Mutating an antibody Fv against a glutaredoxin from Actinomycetota

Target glutaredoxin: MSRIQMYTTRWCGYCVRAKALLDSKGLAYEEIHLDDDPAFRQKLFDLTGGWTVPQILIDDRPIGGYTELWRLDREGRLDELLAA

Starting Fv: VH: QVQLVQSGAEVKKPGSSVKVSCKASGGELNDGYVSWVRQAPGQGLEYLGEVKPAVGATNYNKKFKGRVTITADKSTSTAYMELSSLRSEDTAVYYCARGSSKKKKKQIGFAYWGQGTMVTVSS VL: DVVMTQSPLSLPVTLGQPASISCRSSQSLKEITGVIYLNWFQQRPGQSPRRLIYKVSNRVSGVPDRFSGSGSGTDFTLKISRVEAEDVGVYYCMQLQEDPDTFGQGTKLEIK

Co-folded model of the target and the binder:
Amino acid sequence: MSRIQMYTTRWCGYCVRAKALLDSKGLAYEEIHLDDDPAFRQKLFDLTGGWTVPQILIDDRPIGGYTELWRLDREGRLDELLAA
Amino acid sequence: QVQLVQSGAEVKKPGSSVKVSCKASGGELNDGYVSWVRQAPGQGLEYLGEVKPAVGATNYNKKFKGRVTITADKSTSTAYMELSSLRSEDTAVYYCARGSSKKKKKQIGFAYWGQGTMVTVSS
Amino acid sequence: DVVMTQSPLSLPVTLGQPASISCRSSQSLKEITGVIYLNWFQQRPGQSPRRLIYKVSNRVSGVPDRFSGSGSGTDFTLKISRVEAEDVGVYYCMQLQEDPDTFGQGTKLEIK
């Protein structure tokens, strides 16, 4: 239902930062926890193209992790993508 | 209209630290990002890092990670950049920069620049 | 880090003539969401930098239409269709696609 999905694990500093960024903008997201999944790295790569958490999707398209979310927000692109 | 006013010039000895301030007027800090860029005399521009004041999150150029600390105080609309363990090659003009105001509805980084703060590191 | 290489480093131009500044990245600037984050800045003598162009080709409000940007992949260009005396200064490209943000080394534009 949410347009934004985020794959996370516990004890992930960048996941905490990414959630804080989205929360600060009042943006809803679905958090998909990968804790206790022994195959999570391959599953994550198959779903997103990335090996590390967080991995973020907007409208089912992977945009990358925290650094990519940061740049999209800084340059106003995040708001543009979500306005559509 | 947003204006960024930086603290005055500093002369520092090697091994010490410097903290440069950047005060925003005409707008709130919590709408965007404050970035720091430096320019050594006669040289080009170099990105140091930035802060998103709403959450206090930072991103640093790894060249300076461990020496640079960037913070923001929303109550005074002021951002700070602290550079430690100064060397002579840190002599530069330090600029803060910020994205567009919320009235324009676009967060386009580096839209407004401070006047620069000269930091001279010499024995 | 992505290295941004500008050419020429020094650009003497006759008043009223066109000028062209090249910026080449050390790797292709991949589009994450269909956008390439490549900026151009102008720094007039004794002044702070000012943004001219963002996202390769978008002119900042208030920037004269004689400035235009183009490019993709590794090759980007800033053009000034007719150079005016107020255009003297140093021009920098900047990529914001890959961490950390990096600038080109600058191109000094002078009236000859």
């Amino acid at each position: 239902m949410s347009r934004i999905q985020m794959y996370t694990t516990r004890w992930c500093g960048y996941c905490v930062r990414a959630k804080a960024l989205l929360d600060s903008k009042g943006l809803a997201y679905e958090e998909i926890h990968l804790d206790d999944d022994p195959a999570f790295r391959q599953k994550l790569f198959d779903l997103t193209g990335g090996w590390t958490v967080p991995q973020i999707l907007i409208d089912d398209r992977p945009i990358g992790g925290y650094t990519e979310l940061w740049r999209l927000d800084r340059e106003g692109r995040l708001d543009e993508l979500l306005a559509a | 209209q947003v204006q960024l006013v930086q603290s005055g010039a500093e002369v520092k000895k090697p091994g010490s630290s410097v903290k440069v301030s950047c005060k925003a007027s005409g707008g709130e800090l919590n709408d965007g990002y404050v970035s720091w860029v430096r320019q050594a005399p006669g040289q080009g521009l170099e990105y140091l890092g930035e802060v998103k004041p709403a959450v206090g999150a930072t991103n640093y150029n790894k060249k300076f990670k461990g020496r640079v600390t960037i913070t923001a105080d929303k109550s005074t609309s002021t951002a700070y950049m602290e550079l430690s363990s100064l060397r002579s090659e840190d002599t530069a003009v330090y600029y803060c920069a910020r994205g567009s105001s919320k009235k324009k509805k676009k967060q386009i980084g580096f839209a407004y620049w401070g006047q620069g703060t000269m930091v001279t590191v010499s024995s | 880090d992505v290295v941004m290489t500008q050419s020429p480093l020094s650009l003497p131009v006759t008043l009223g003539q066109p000028a062209s500044i090249s910026c080449r990245s050390s790797q292709s600037l991949k589009e994450i969401t269909g956008v390439i984050y490549l900026n151009w800045f102008q720094q007039r003598p004794g002044q702070s930098p000012r943004r001219l162009i963002y996202k390769v080709s978008n002119r900042v409000s208030g920037v004269p239409d004689r400035f235009s940007g183009s490019g993709s992949g590794t090759d980007f260009t800033l053009k000034i269709s007719r150079v005016e005396a107020e255009d003297v200064g140093v021009y920098y490209c900047m990529q914001l696609q890959e961490d950390p943000d990096t600038f080109g080394q600058g191109t000094k534009l002078e009236i000859k």

The site was a mostly helical patch of the glutaredoxin. The Fv's heavy chain gathered around target W70, D73 and R74, while its light chain reached R74 and the neighbouring R71, E75, R77 and E80. All structures and outcomes here were predicted by a model, and none came from an experiment.

Binder residues are marked heavy-chain or light-chain and numbered sequentially along each chain. Each variant was built from, and compared with, the best design up to that point, called the reference.

1. Light-chain Y37Q replaced a CDR-L1 tyrosine that lay against target E75 and R77. By the score, the variant was about level with the starting design, which remained the reference. The glutamine kept only the E75 contact, but light-chain T33 now leaned on R77, perhaps making up for the missing ring.

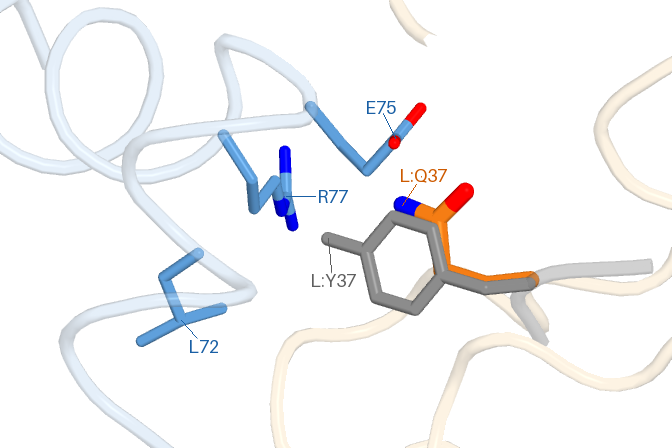
Light-chain Y37Q is shown with the old side chain in gray, the new one in orange, and target L72, E75 and R77 in blue. Dashes in these pictures mark polar contacts in a single prediction; the discussion ignores those that don't recur across predictions.

2. Heavy-chain E50D shortened a CDR-H2 acid that touched target W70 and R74, with a hydrogen bond to the former and a salt bridge to the latter. This variant was superior by the score and became the reference. Aspartate kept both polar bonds, and heavy-chain F110 took over the packing against R74. The shorter side chain probably delivered the same charge with less crowding.

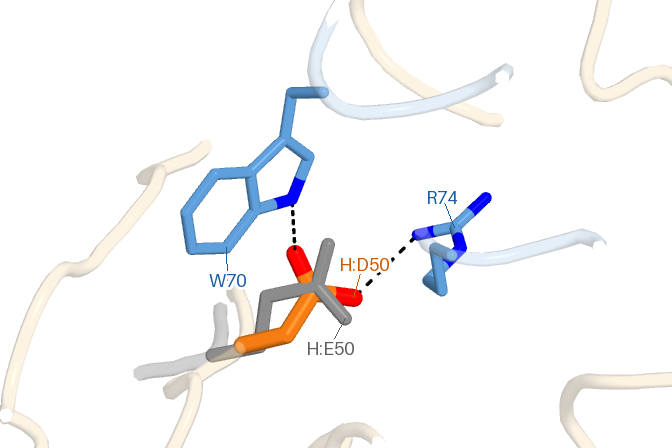
Heavy-chain E50D is shown with target W70 and R74.

3. Heavy-chain G99R was paired with light-chain Y37F. The CDR-H3 glycine had no consistent contact, and the tyrosine rested on target L72, E75 and R77. The score was essentially unchanged, so neither mutation was kept. Phenylalanine preserved the tyrosine's contacts, suggesting that the hydroxyl mattered little. The arginine formed a salt bridge with target E75 but also approached R74, so attraction and repulsion may have cancelled.

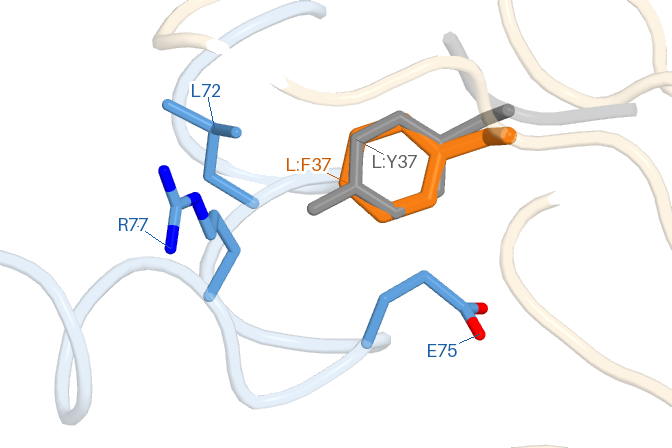
Light-chain Y37F appears beside target L72, E75 and R77.

4. Heavy-chain V51M altered a CDR-H2 valine that only grazed target W70. The result was inferior by the score. Methionine was just as marginal at the interface, so the contacts did not explain the loss.

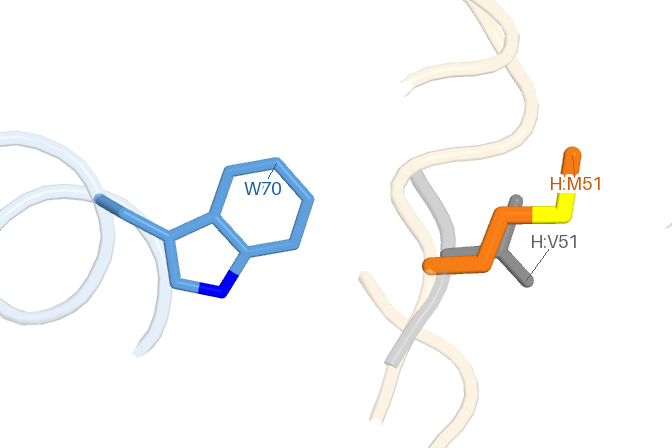
Heavy-chain V51M is drawn with target W70.

5. Heavy-chain I108K put a charge where a CDR-H3 isoleucine had covered target R74, E75 and G76. It roughly tied with the reference and was not retained. The lysine only brushed R74 and E75, while heavy-chain K106 gained contact with target E80. The loop seemed able to trade one contact for another.

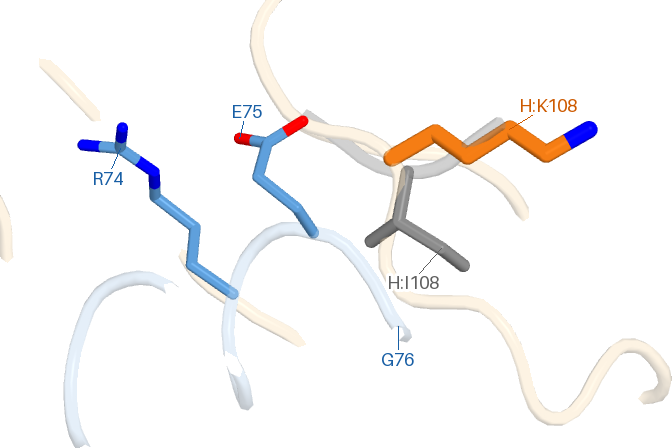
Heavy-chain I108K is shown with target R74, E75 and G76.

6. Heavy-chain Y33Q and N59T came together. The CDR-H1 tyrosine had lain across target W70, D73 and R74 and hydrogen-bonded to D73, and the CDR-H2 asparagine had touched W70. By the score, the pair was far inferior. The Fv could not be placed reliably, leaving no new contacts to read. Losing a central aromatic ring was a plausible cause, although the mutations were not separated.

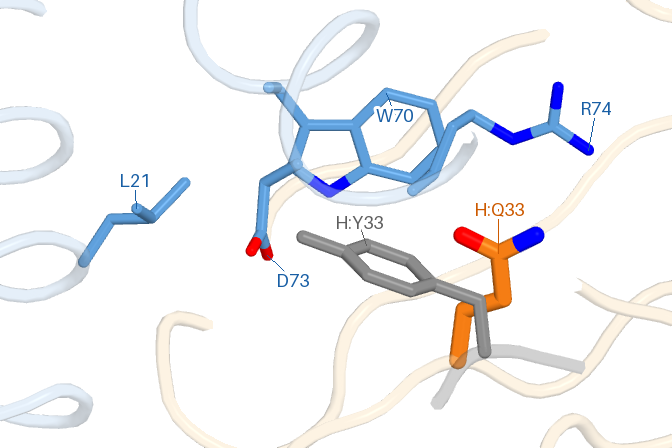
Heavy-chain Y33Q appears with target L21, W70, D73 and R74.

7. Heavy-chain Y33E replaced the same tyrosine, alongside heavy-chain V55L at a valine that scarcely reached target S24. This variant scored as far inferior to the reference. Leucine settled against target A20, L21 and S24, but the glutamate touched only R74, losing W70 and the hydrogen bond to D73. The added contact at the edge apparently could not offset removing the ring and placing an acid near D73.

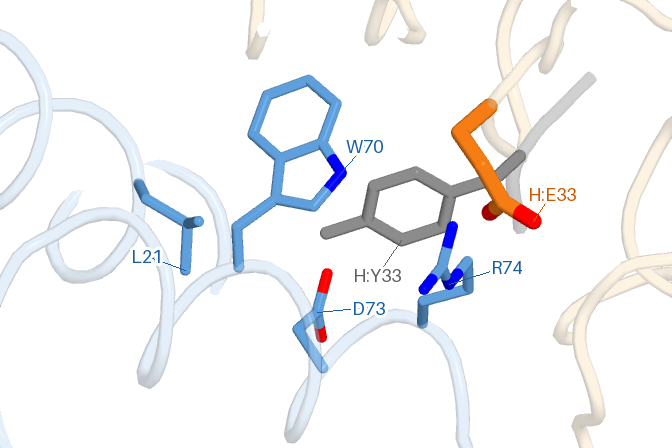
Heavy-chain Y33E is drawn with target L21, W70, D73 and R74.

8. Heavy-chain V51F enlarged the valine that grazed target W70, and light-chain D99L replaced a CDR-L3 aspartate resting on target T67. The combination proved inferior by the score. Both new residues kept those contacts, but heavy-chain T58 lost a backbone hydrogen bond to target Y66. The bulky phenylalanine may have shifted CDR-H2, though removing the acid could also have contributed.

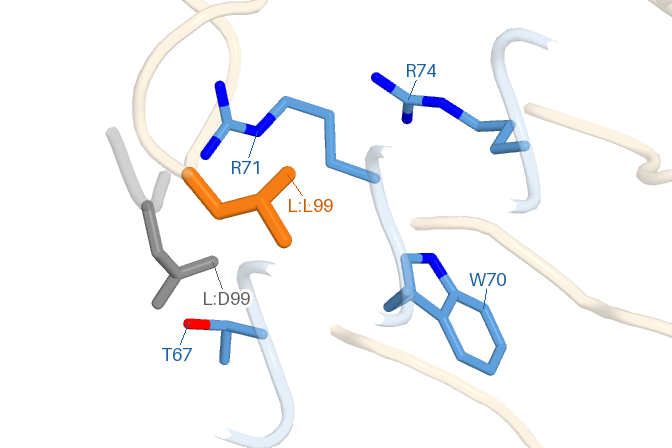
Light-chain D99L is shown with target T67, W70, R71 and R74.

9. Heavy-chain Y33K and D50S changed both the tyrosine spanning target W70, D73 and R74 and the aspartate bonded to W70 and R74. The outcome was far inferior by the score, and no dependable pose emerged. Removing a ring and an acid while adding positive charge near R74 probably left the centre of the site poorly matched.

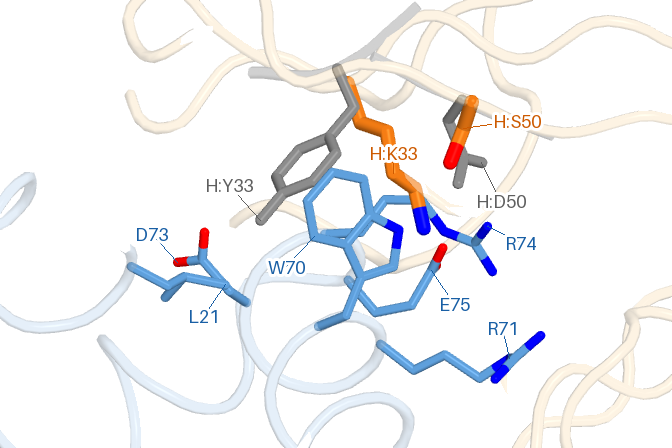
Heavy-chain Y33K and D50S are overlaid on the earlier design's pose, with target L21, W70, R71, D73, R74 and E75.

10. Light-chain E98D and D99Y changed adjacent CDR-L3 acids, the first close to the like-charged target E68 and the second against T67. The variant was inferior by the score. The new aspartate just reached target R71, and the tyrosine still touched T67. These contacts offered no clear explanation, although both variants that replaced light-chain D99 had fallen behind.

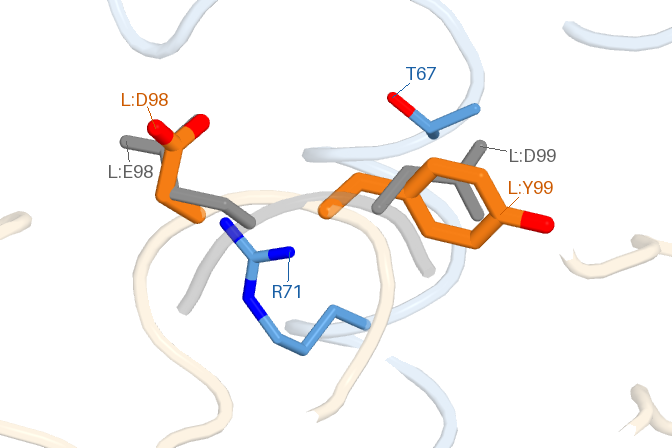
Light-chain D99Y and E98D appear with target T67 and R71.

11. Heavy-chain N59M replaced the asparagine on target W70, and light-chain E98L replaced the glutamate near target E68. Superior by the score, this variant became the reference, carrying both mutations forward. Methionine spread across target Y66, T67 and W70, while leucine lightly touched R71. Heavy-chain D50 gained packing against R74, though the heavy-chain T58 backbone bond to Y66 was lost. Broader nonpolar contact, relief of charge repulsion, or both could have produced the gain.

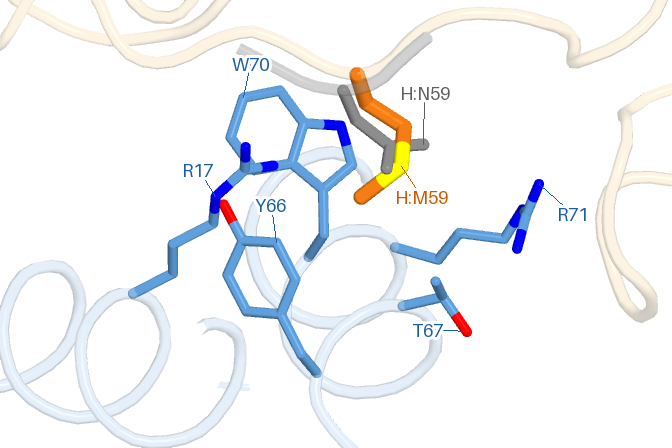
Heavy-chain N59M is shown with target R17, Y66, T67, W70 and R71.

12. Heavy-chain S35D changed a CDR-H1 serine at the fringe of target R74, and light-chain Y37E changed the tyrosine on target E75 and R77. Together they were inferior by the score. The aspartate made a salt bridge to R74, but the glutamate lost R77 and sat beside the negative E75. Heavy-chain D50 and I108 also lost packing against R74 and E75, respectively. Repulsion and looser packing may have outweighed the new bridge.

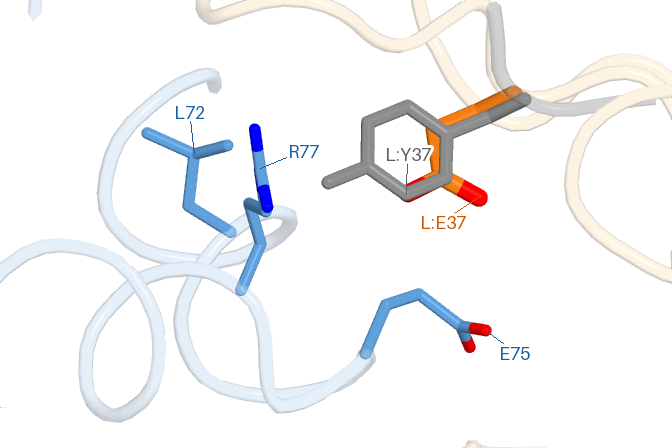
Light-chain Y37E is drawn with target L72, E75 and R77.

13. Light-chain D101S replaced a CDR-L3 aspartate that formed a salt bridge with target R74. By the score, it was inferior to the reference. Serine still hydrogen-bonded to R74, but heavy-chain F110 came away from that arginine, and light-chain D99 lost a salt bridge to target R71. A neutral hydrogen bond seemed a poor substitute for the charge pair.

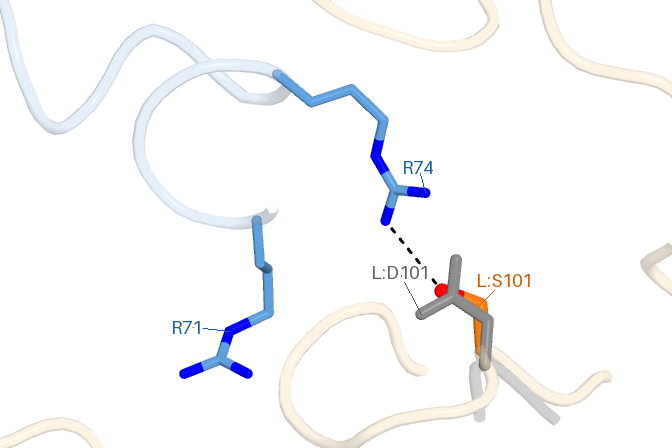
Light-chain D101S appears beside target R71 and R74.

14. Heavy-chain D50E restored the original glutamate in place of the aspartate that held target W70 and R74. The reversion was inferior by the score. Glutamate made the same direct contacts, but heavy-chain F110 no longer lay against R74. This mirrored variant 2 and suggested that the acid's length affected how its neighbours fitted.

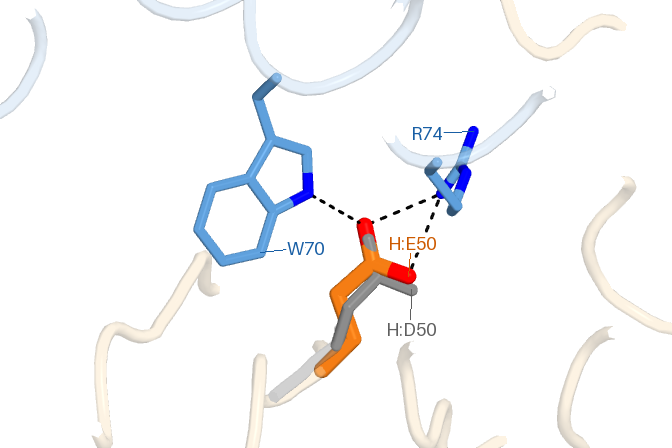
Heavy-chain D50E is shown with target W70 and R74.

15. Heavy-chain D50W replaced that same aspartate, while light-chain L96Y replaced a CDR-L3 leucine that skimmed target R71, R74 and E75. The score placed this variant as far inferior, and its position on the target was uncertain. The large rings may have overfilled the space around R74 while depriving it of an acidic partner.

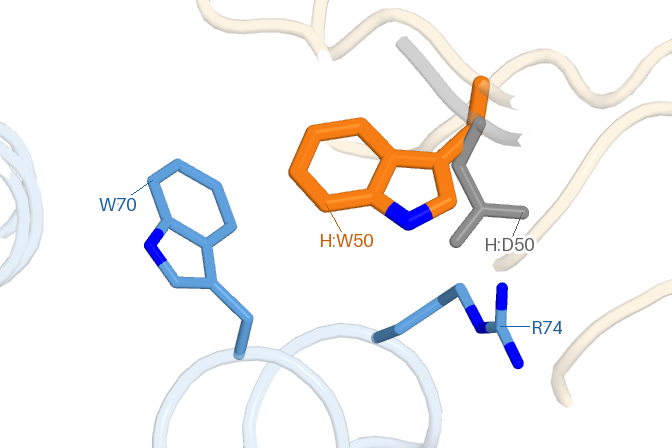
Heavy-chain D50W is drawn with target W70 and R74.

16. Heavy-chain D50E, at the acid bonded to target W70 and R74, was combined with light-chain Q97I, at a glutamine with no persistent contact in the reference. The score showed little difference, and the reference stayed. Glutamate kept the acid's contacts, and heavy-chain F110 again left R74. Isoleucine, however, met target R71 and L72, and light-chain E31 gained a salt bridge to R77. Since D50E alone had been inferior, Q97I appeared to compensate, although it was never tried by itself.

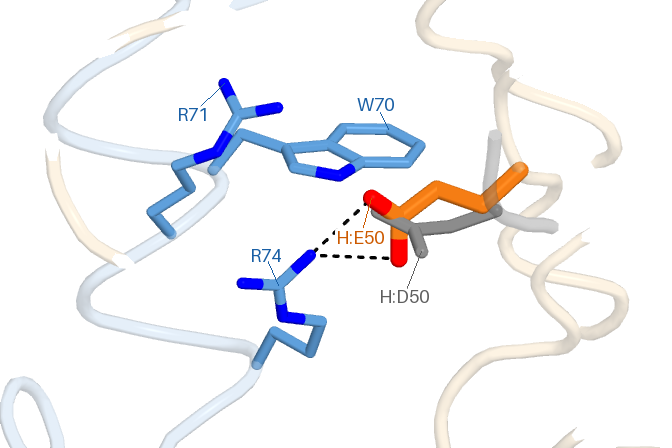
Heavy-chain D50E appears with target W70, R71 and R74.

17. Heavy-chain F110H changed the CDR-H3 ring lying on target R74, and light-chain L98Q changed the leucine that brushed R71. The pair came out about even with the reference and was not kept. Histidine only grazed target R74 and E75, and glutamine remained peripheral. Neither old side chain seemed essential, so F110 packing was probably not the whole reason that heavy-chain D50 had helped.

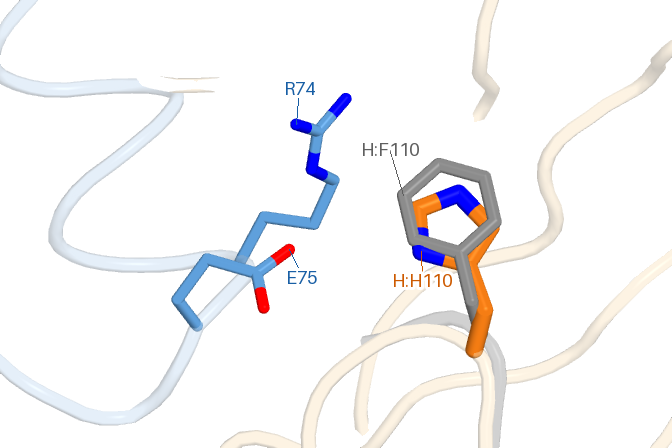
Heavy-chain F110H is shown with target R74 and E75.

18. Light-chain T33A trimmed a CDR-L1 threonine that touched target L81 and hydrogen-bonded to R77 through both backbone and side chain. It was comparable by the score, leaving the reference in place. Alanine kept the backbone bond and touched target L72, suggesting that the hydroxyl was dispensable.

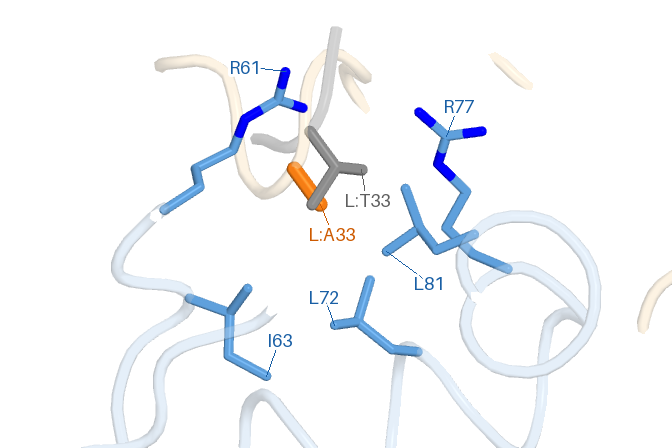
Light-chain T33A is drawn with target R61, I63, L72, R77 and L81.

The best design overall was variant 11, carrying heavy-chain E50D and N59M and light-chain E98L. It was far superior to the start by the score, and its interface was predicted with moderate confidence.

Final Fv: VH: QVQLVQSGAEVKKPGSSVKVSCKASGGELNDGYVSWVRQAPGQGLEYLGDVKPAVGATMYNKKFKGRVTITADKSTSTAYMELSSLRSEDTAVYYCARGSSKKKKKQIGFAYWGQGTMVTVSS VL: DVVMTQSPLSLPVTLGQPASISCRSSQSLKEITGVIYLNWFQQRPGQSPRRLIYKVSNRVSGVPDRFSGSGSGTDFTLKISRVEAEDVGVYYCMQLQLDPDTFGQGTKLEIK

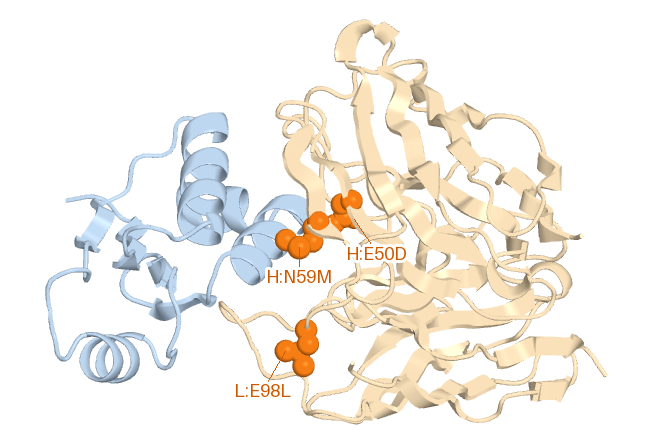
The final complex is shown with the target in pale blue, the binder in pale orange, and the side chains changed by heavy-chain E50D and N59M and light-chain E98L as orange spheres.

The predictions favored a binder built around target W70, D73 and R74. That meant a tyrosine at heavy-chain 33 to span them, a short acid at heavy-chain 50 to bond to W70 and R74, and another acid at light-chain 101 facing R74. They also favored methionine at heavy-chain 59 together with a neutral residue at light-chain 98, where an acid had sat near target E68, although the separate contributions were unresolved. Heavy-chain 108 and 110 and light-chain 33 tolerated the replacements tried, and light-chain 37 accepted neutral ones.

The predictions argued against enlarging heavy-chain V51 or neutralising light-chain D101. On the less direct evidence of paired mutations, they also disfavored replacing heavy-chain Y33 or light-chain D99, placing an acid against target E75, and crowding R74 with large rings. Added contacts at the rim did not rescue a variant that had given up its central ones.